Designing a minibinder against ribonuclease VapC

This site on VapC, a ribonuclease from Betaproteobacteria, posed a problem of mixed chemistry. Its mostly helical surface set leucines, valine and aromatic rings among glutamines and charged side chains, so a binder had to cover nonpolar patches without leaving polar groups cut off from water and unpaired.

Target sequence: MAARSFIDTNVLVYAQASDAPTKQRAALAVLKRLYEGAEGVLSTQVLQEYCNVALKKLRLPAQQVRVQLDLYEQFEVIQVTPAIIRVGLDLHQTRSVSFYEALILASAQTAGCGVLFSEDLNTGEVIGGVRIVNPFADL

Starting binder, 85 residues: MREMTREEKIAEAVLEGYRFLVRVLDLLDEAEEEGYEESKEELKREFEEYIEALEEILGEYPEVFAFYRMFAEMLMFRYERRFRR

Computed backbone of the complex, before any changes:
Amino acid sequence: MAARSFIDTNVLVYAQASDAPTKQRAALAVLKRLYEGAEGVLSTQVLQEYCNVALKKLRLPAQQVRVQLDLYEQFEVIQVTPAIIRVGLDLHQTRSVSFYEALILASAQTAGCGVLFSEDLNTGEVIGGVRIVNPFADL
Amino acid sequence: MREMTREEKIAEAVLEGYRFLVRVLDLLDEAEEEGYEESKEELKREFEEYIEALEEILGEYPEVFAFYRMFAEMLMFRYERRFRR
């Protein structure tokens, strides 16, 4: 069976953060491994959140962001469906996570990912069969 | 009009190259599906020559362009999995 790992938005943001080279290197290593293993999964939520950060906070030109989307879509991209939203709402209600963090978890769970790479949740915790790995925890 | 830094000029040119290479890969996939062998060979040559030139430019300052080098690696890997076996 092919392994599947879900990539949270903060990994994409750190991949281009040249002002934080240790975290940048960690993010790039995760993306490279997942790309080479054909096991990386994103969602339309991750891409939307990335675009917002890239345009508003990083002030990148829209044309640059458009190319980055073309490149990130080389990973598998799932749609956030109403079913995923309902799973997210259940996770939000039963766990100590914000709704948008719950949506990321719900997407990873629904896509059959065994791992979620994210800075925002406790590394090593397993929620809904998804192991959370913070690639920046020991930096 | 603000003058672009050398790094910004290189990044802009590299991103334009990536748009071209993604299109070439899409055309290669189409040529493989349709059996257009001569078109496929031409497109493979185009991809290999262009990606090599981009990798050479990015390799001169590998830490500065680490983010952009990842995209080149992703495109090369997509190519190699299907067209260089």

All structures were computational predictions, and every effect was calculated at the modelled interface rather than measured. The starting binder met the target through its first and third helices. Each design made one change to the template, meaning the best binder up to that point.

1. With isoleucine in place of Phe77, in the binder's third helix, the design ranked higher than the start and became the template. Isoleucine lay against target Tyr35 and Glu36, as the ring had. Nearby, binder Glu73 gained packing against target Lys32, and binder Arg81 formed a hydrogen bond to the backbone of target Tyr35. The smaller nonpolar side chain may have let its neighbors settle closer.

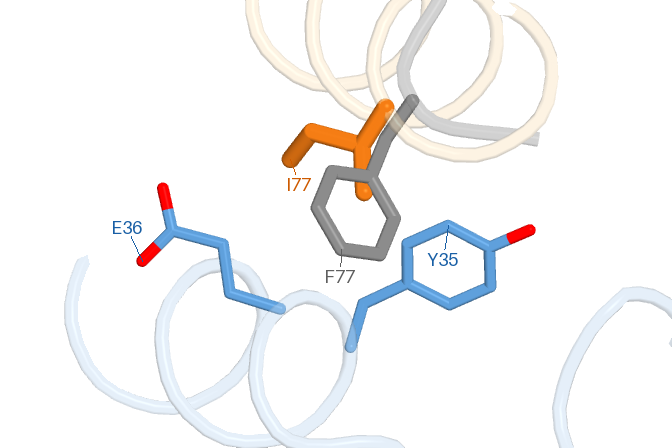
Isoleucine (orange) in place of binder Phe77 (gray), with target Tyr35 and Glu36 in blue. Only one of the repeated predictions is pictured each time, with dashes for its possible hydrogen bonds; some don't hold up in repeat predictions, and the text doesn't count them.

2. Asparagine in place of Arg78, the next residue along the helix, brought a large predicted loss. Arginine had hydrogen-bonded to target Gln74, whereas the new design could not be placed reliably on the target. Asparagine can also form hydrogen bonds but may have been too short to reach a partner.

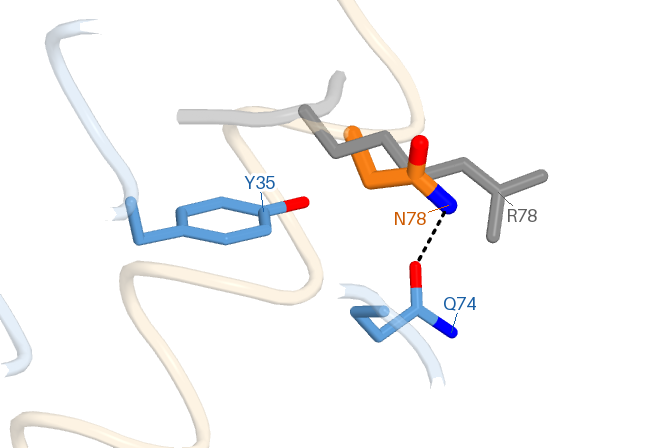
Asparagine in place of binder Arg78, with target Tyr35 and Gln74.

3. The predicted effect of glutamate in place of Arg81, late in the third helix, was strongly negative. Arginine had donated hydrogen bonds to the target backbone at Tyr35 and Glu36, and no dependable arrangement of the complex emerged without it. A carboxylate cannot donate to backbone carbonyls, and its charge may also have repelled target Glu36.

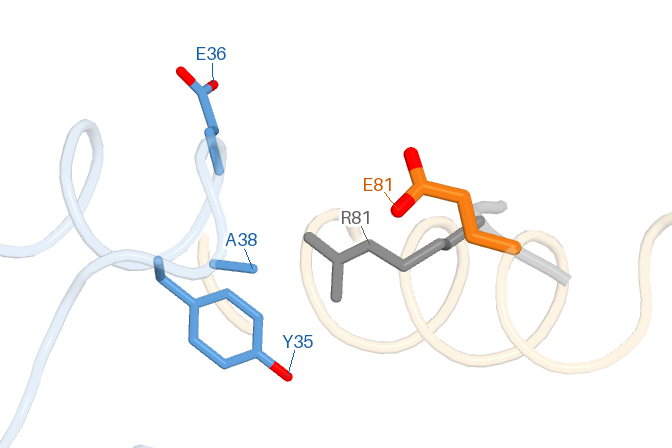
Glutamate in place of binder Arg81, overlaid on the template's pose, with target Tyr35, Glu36 and Ala38.

4. Leucine in place of Phe71, in the third helix, ranked far lower than the template. The ring had rested against target Leu71 and Tyr72, and with leucine the binder's position became uncertain. Both side chains are hydrophobic, which suggested that the size or flat shape of phenylalanine mattered as well.

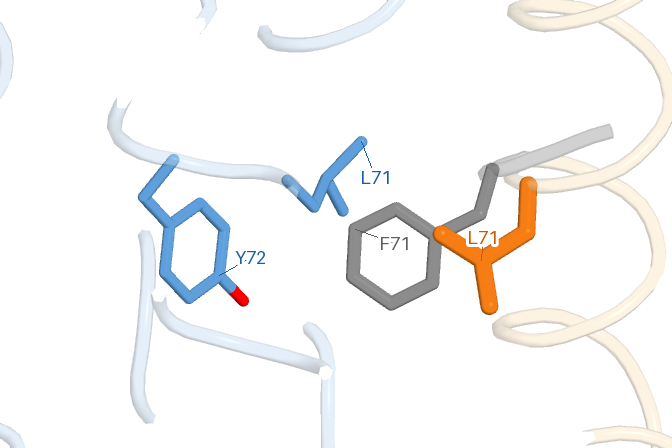
Leucine in place of binder Phe71, with target Leu71 and Tyr72.

5. Aspartate in place of Glu63, in a binder loop, left the ranking about where it was. Glutamate had only grazed target Arg25, and the shorter aspartate made no consistent contact. The charge was conserved, and there was apparently little interaction to lose. The template kept glutamate.

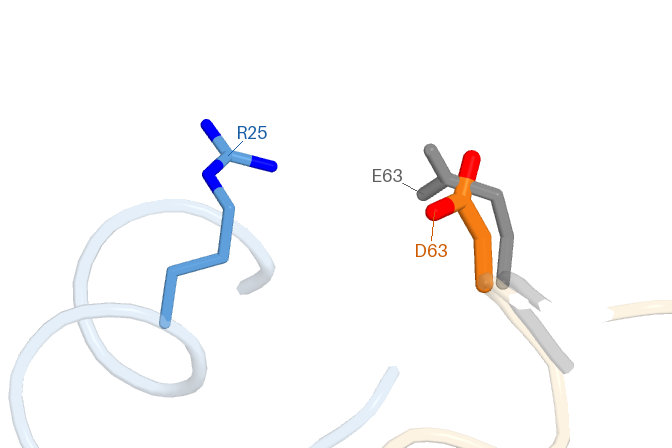
Aspartate in place of binder Glu63, with target Arg25.

6. Phenylalanine in place of Met70, in the third helix, gave a predicted gain. Methionine had contacted target Leu28 and Leu31. The ring kept both and extended to target Lys32 and Phe75, while binder Met74 picked up target Gln74. A broad, rigid side chain probably covered this largely nonpolar patch more fully. The change joined Ile77 in the template.

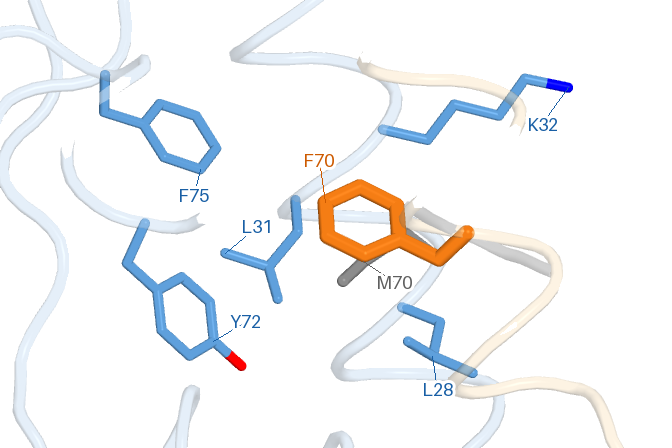
Phenylalanine in place of binder Met70, with target Leu28, Leu31, Lys32, Tyr72 and Phe75.

7. With phenylalanine in place of Tyr68, in the third helix, the design ranked lower. The tyrosine, hydrogen-bonded to target Gln64 at the start, only brushed it in the template, and phenylalanine had no lasting partner. The binder also moved: its Leu15 traded target Val67 for Gln63, its Tyr18 traded target Leu71 for Val67, and its Glu63 lost the salt bridge it had by then formed with target Arg25. The hydroxyl may have helped orient the binder, though so faint a contact did not establish that.

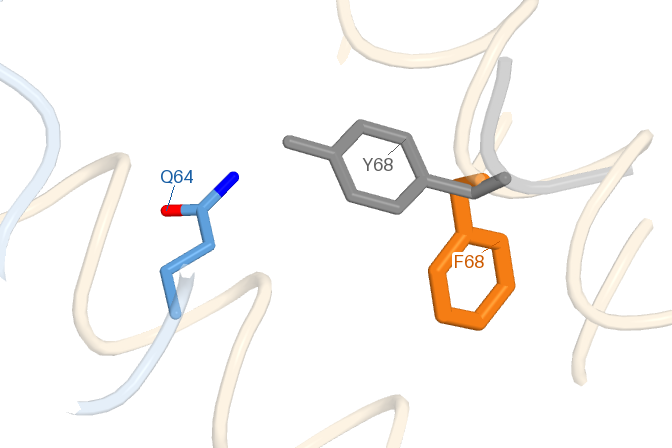
Phenylalanine in place of binder Tyr68, with target Gln64.

8. Glutamine in place of Leu75, in the third helix, had a strongly negative predicted effect. Leucine had sat against target Leu71, but glutamine only skimmed that residue and target Gln74. Despite some new contacts elsewhere, binder Tyr18, Phe70 and Phe71 parted from target Leu71, Phe75 and Tyr72, respectively. A polar amide was probably a poor match for the target's leucine and unsettled the surrounding packing.

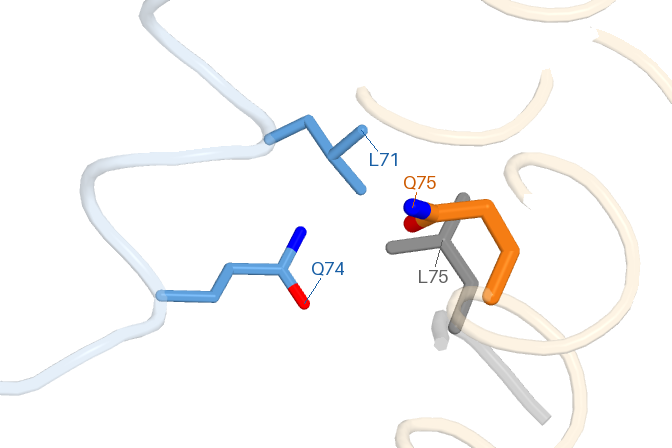
Glutamine in place of binder Leu75, with target Leu71 and Gln74.

9. Glutamine in place of Phe67, early in the third helix, produced a predicted loss. The ring had lain across target Ala15, Gln16 and Gln68. Glutamine stayed against target Gln16 and hydrogen-bonded to target Gln68 and Tyr72, while binder Glu63 lost its salt bridge. Polar groups must shed water to pair at an interface, so the new bonds may not have repaid the loss of the ring's packing.

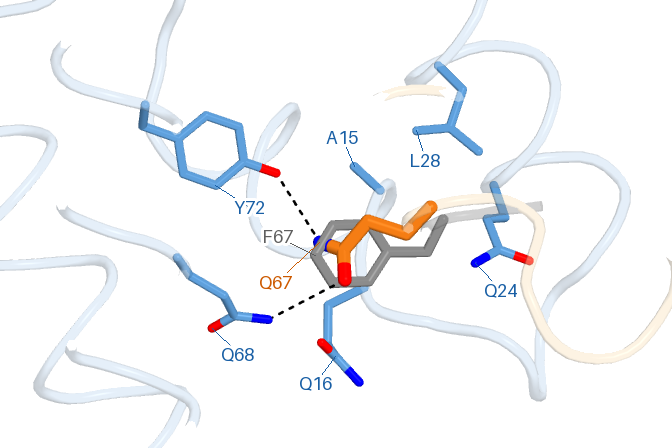
Glutamine in place of binder Phe67, with target Ala15, Gln16, Gln24, Leu28, Gln68 and Tyr72.

10. The design with valine in place of Met74, in the third helix, ranked lower. Methionine had spanned target Tyr35, Leu71, Gln74 and Phe75, and valine reached all but Phe75. Binder Phe67 and Phe70 gained contacts, but binder Tyr18 lost target Leu71 and binder Phe71 lost target Tyr72. The short, branched valine seemed unable to fill the space that flexible methionine had occupied.

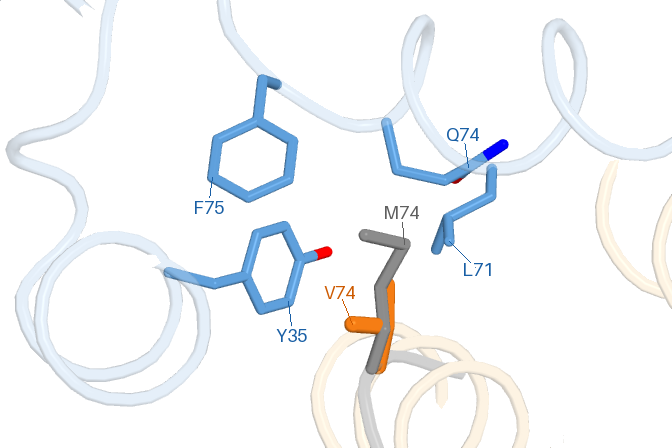
Valine in place of binder Met74, with target Tyr35, Leu71, Gln74 and Phe75.

11. Aspartate in place of Glu63, now on the template carrying Phe70, had an essentially neutral predicted effect and was not kept. This time the loop glutamate had held a salt bridge with target Arg25, and aspartate again found no stable partner. Binder Tyr68 regained its hydrogen bond to target Gln64. Either that bond compensated or the salt bridge had contributed little.

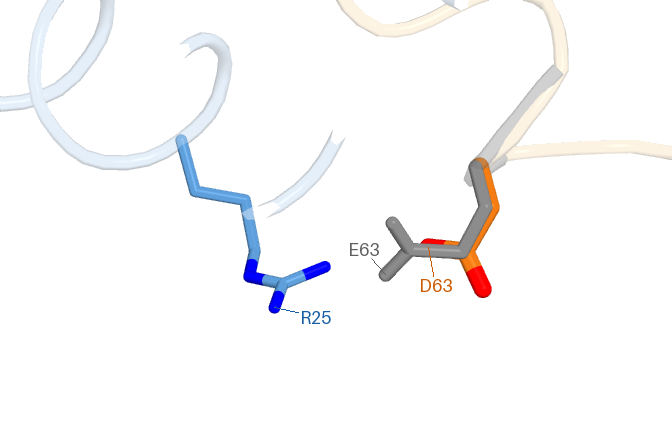
Aspartate in place of binder Glu63, shown with target Arg25.

12. Aspartate in place of Glu73, in the third helix, ranked far lower. Glutamate had lain alongside target Lys32, and aspartate formed a salt bridge with it, so the local contact did not explain the result. Elsewhere, binder Phe70 lost target Phe75, binder Tyr18 moved from target Leu71 to Val67, and binder Glu63 changed partners. Pairing through a shorter side chain may have drawn the binder away from better packing.

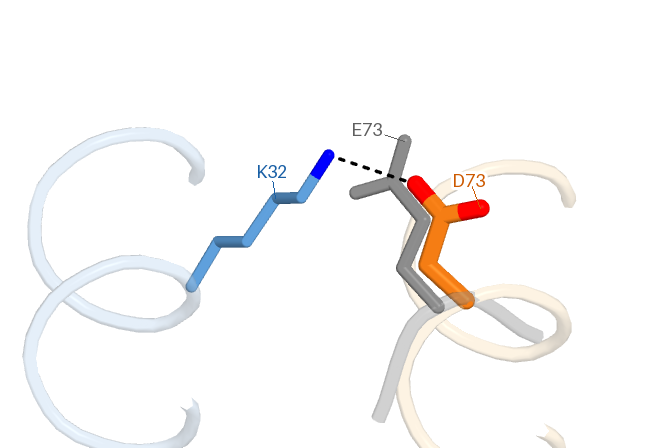
Aspartate in place of binder Glu73, with target Lys32.

13. Aspartate in place of Ile77, in the third helix, led to a large predicted loss. Isoleucine had covered target Tyr35 and Glu36. Aspartate retained only Tyr35, and binder Arg81 lost its hydrogen bond to that residue's backbone. Unlike phenylalanine or isoleucine, aspartate offered little nonpolar surface, and it was probably repelled by target Glu36.

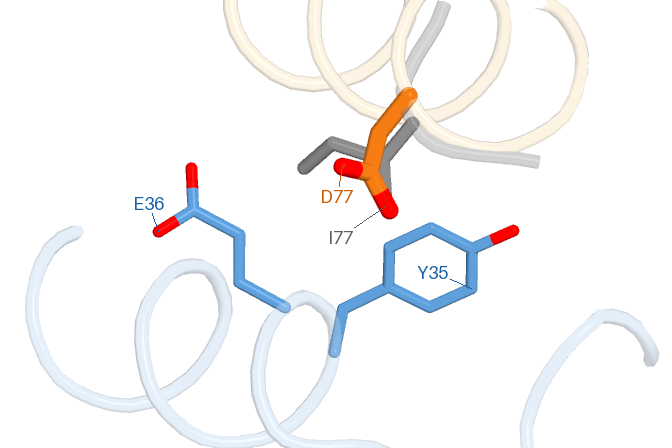
Aspartate in place of binder Ile77, with target Tyr35 and Glu36.

14. For glutamate in place of Arg78, in the third helix, the predicted effect was negative. The hydrogen bond to target Gln74 gave way to one with target Tyr35, and binder Glu63 lost its salt bridge. Together with the asparagine design, this suggested that being polar was not enough here, and that arginine's long reach to target Gln74 or its positive charge mattered.

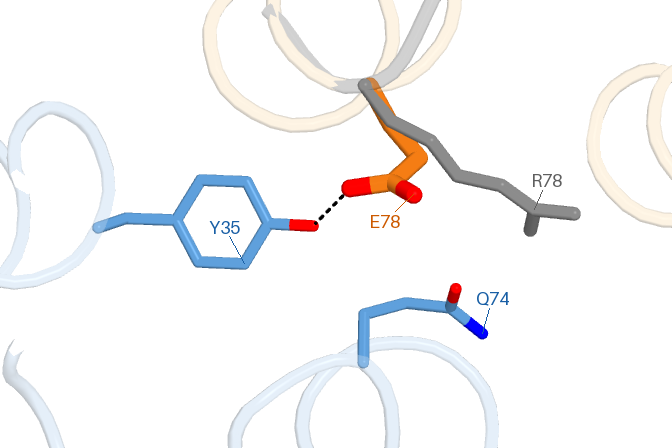
Glutamate in place of binder Arg78, with target Tyr35 and Gln74.

15. Isoleucine in place of Val22, in the first helix, yielded a predicted gain and was carried into the template. Valine had made only glancing contact with target Leu71 and Gln74, whereas isoleucine settled against target Asp70 and Leu71. Its extra carbon likely closed a small gap while keeping the side chain branched and nonpolar.

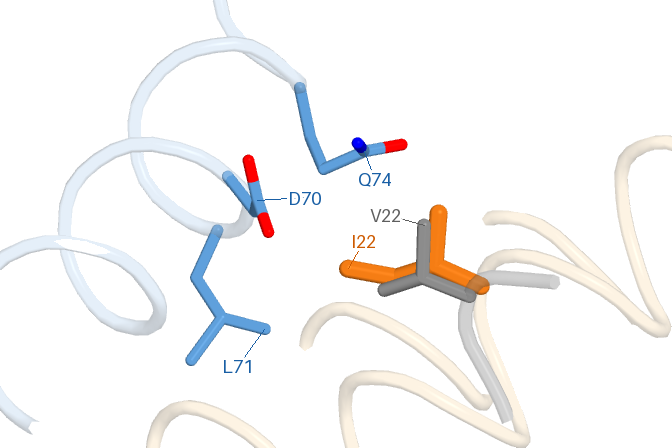
Isoleucine in place of binder Val22, with target Asp70, Leu71 and Gln74.

16. With tryptophan in place of Phe71, in the third helix, the design ranked far lower. The larger ring still met target Leu71 and Tyr72, but the binder was displaced. Its Leu15 lost target Gln64 and Val67, and its Tyr18 slid from target Leu71 to Val67. Since the smaller leucine had also fared badly, this spot appeared closely matched to the dimensions of phenylalanine.

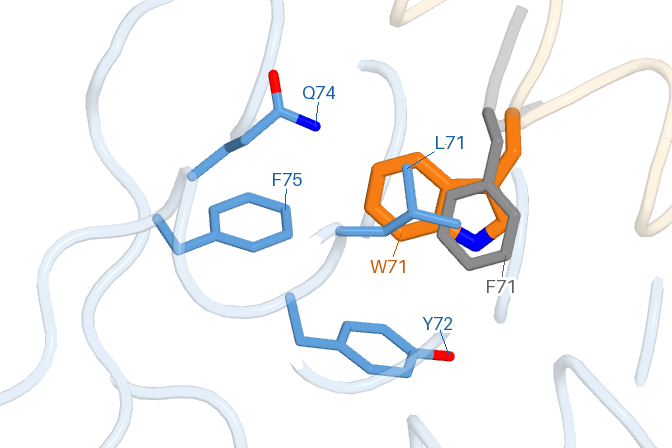
Tryptophan in place of binder Phe71, with target Leu71, Tyr72, Gln74 and Phe75.

The best overall was design 15, which combined isoleucine in place of Phe77, phenylalanine in place of Met70 and isoleucine in place of Val22. It ranked far higher than the start, and its interface was predicted with confidence.

Final binder: MREMTREEKIAEAVLEGYRFLIRVLDLLDEAEEEGYEESKEELKREFEEYIEALEEILGEYPEVFAFYRFFAEMLMIRYERRFRR

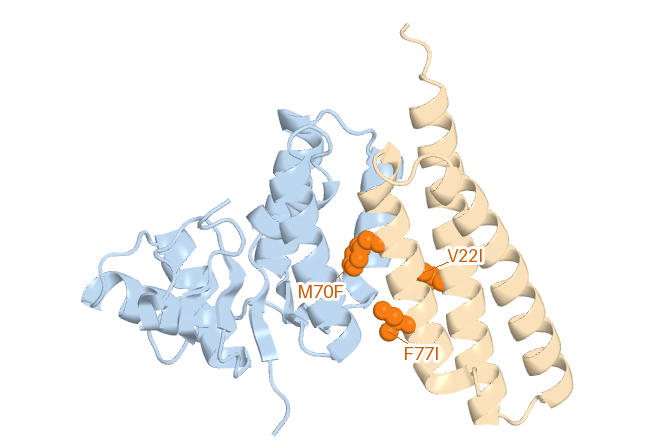
The whole final complex, with the target in pale blue, the binder in pale orange and the side chains that differ from the start as orange spheres.

The predictions favored a closely fitted nonpolar face on the binder's third helix. It had phenylalanine at 67 against target Ala15, Gln16 and Gln68, at 70 across target Leu28, Leu31, Lys32 and Phe75, and at 71 against target Leu71 and Tyr72. A long methionine at 74 reached target Phe75, leucine at 75 covered target Leu71, and a compact isoleucine at 77 met target Tyr35 and Glu36. On the first helix, isoleucine at 22 added packing around target Leu71. Binder Leu15 and Tyr18 also lay against the target but were never varied.

Around that face, the predictions favored long charged side chains: glutamate at 73, which in the final complex both rested against target Lys32 and formed a salt bridge with it, arginine at 78 for target Gln74, and arginine at 81 for the target backbone at Tyr35 and Glu36. Binder Glu16 and Arg19 paired with target Gln63 and Asp70, respectively, though their value was untested. The changes to avoid, by these predictions, were polar residues at binder positions 67, 75 and 77, a smaller or larger side chain at 71, shorter ones at 73, 74 and 78, acids at 78 and 81, and removal of the hydroxyl at 68.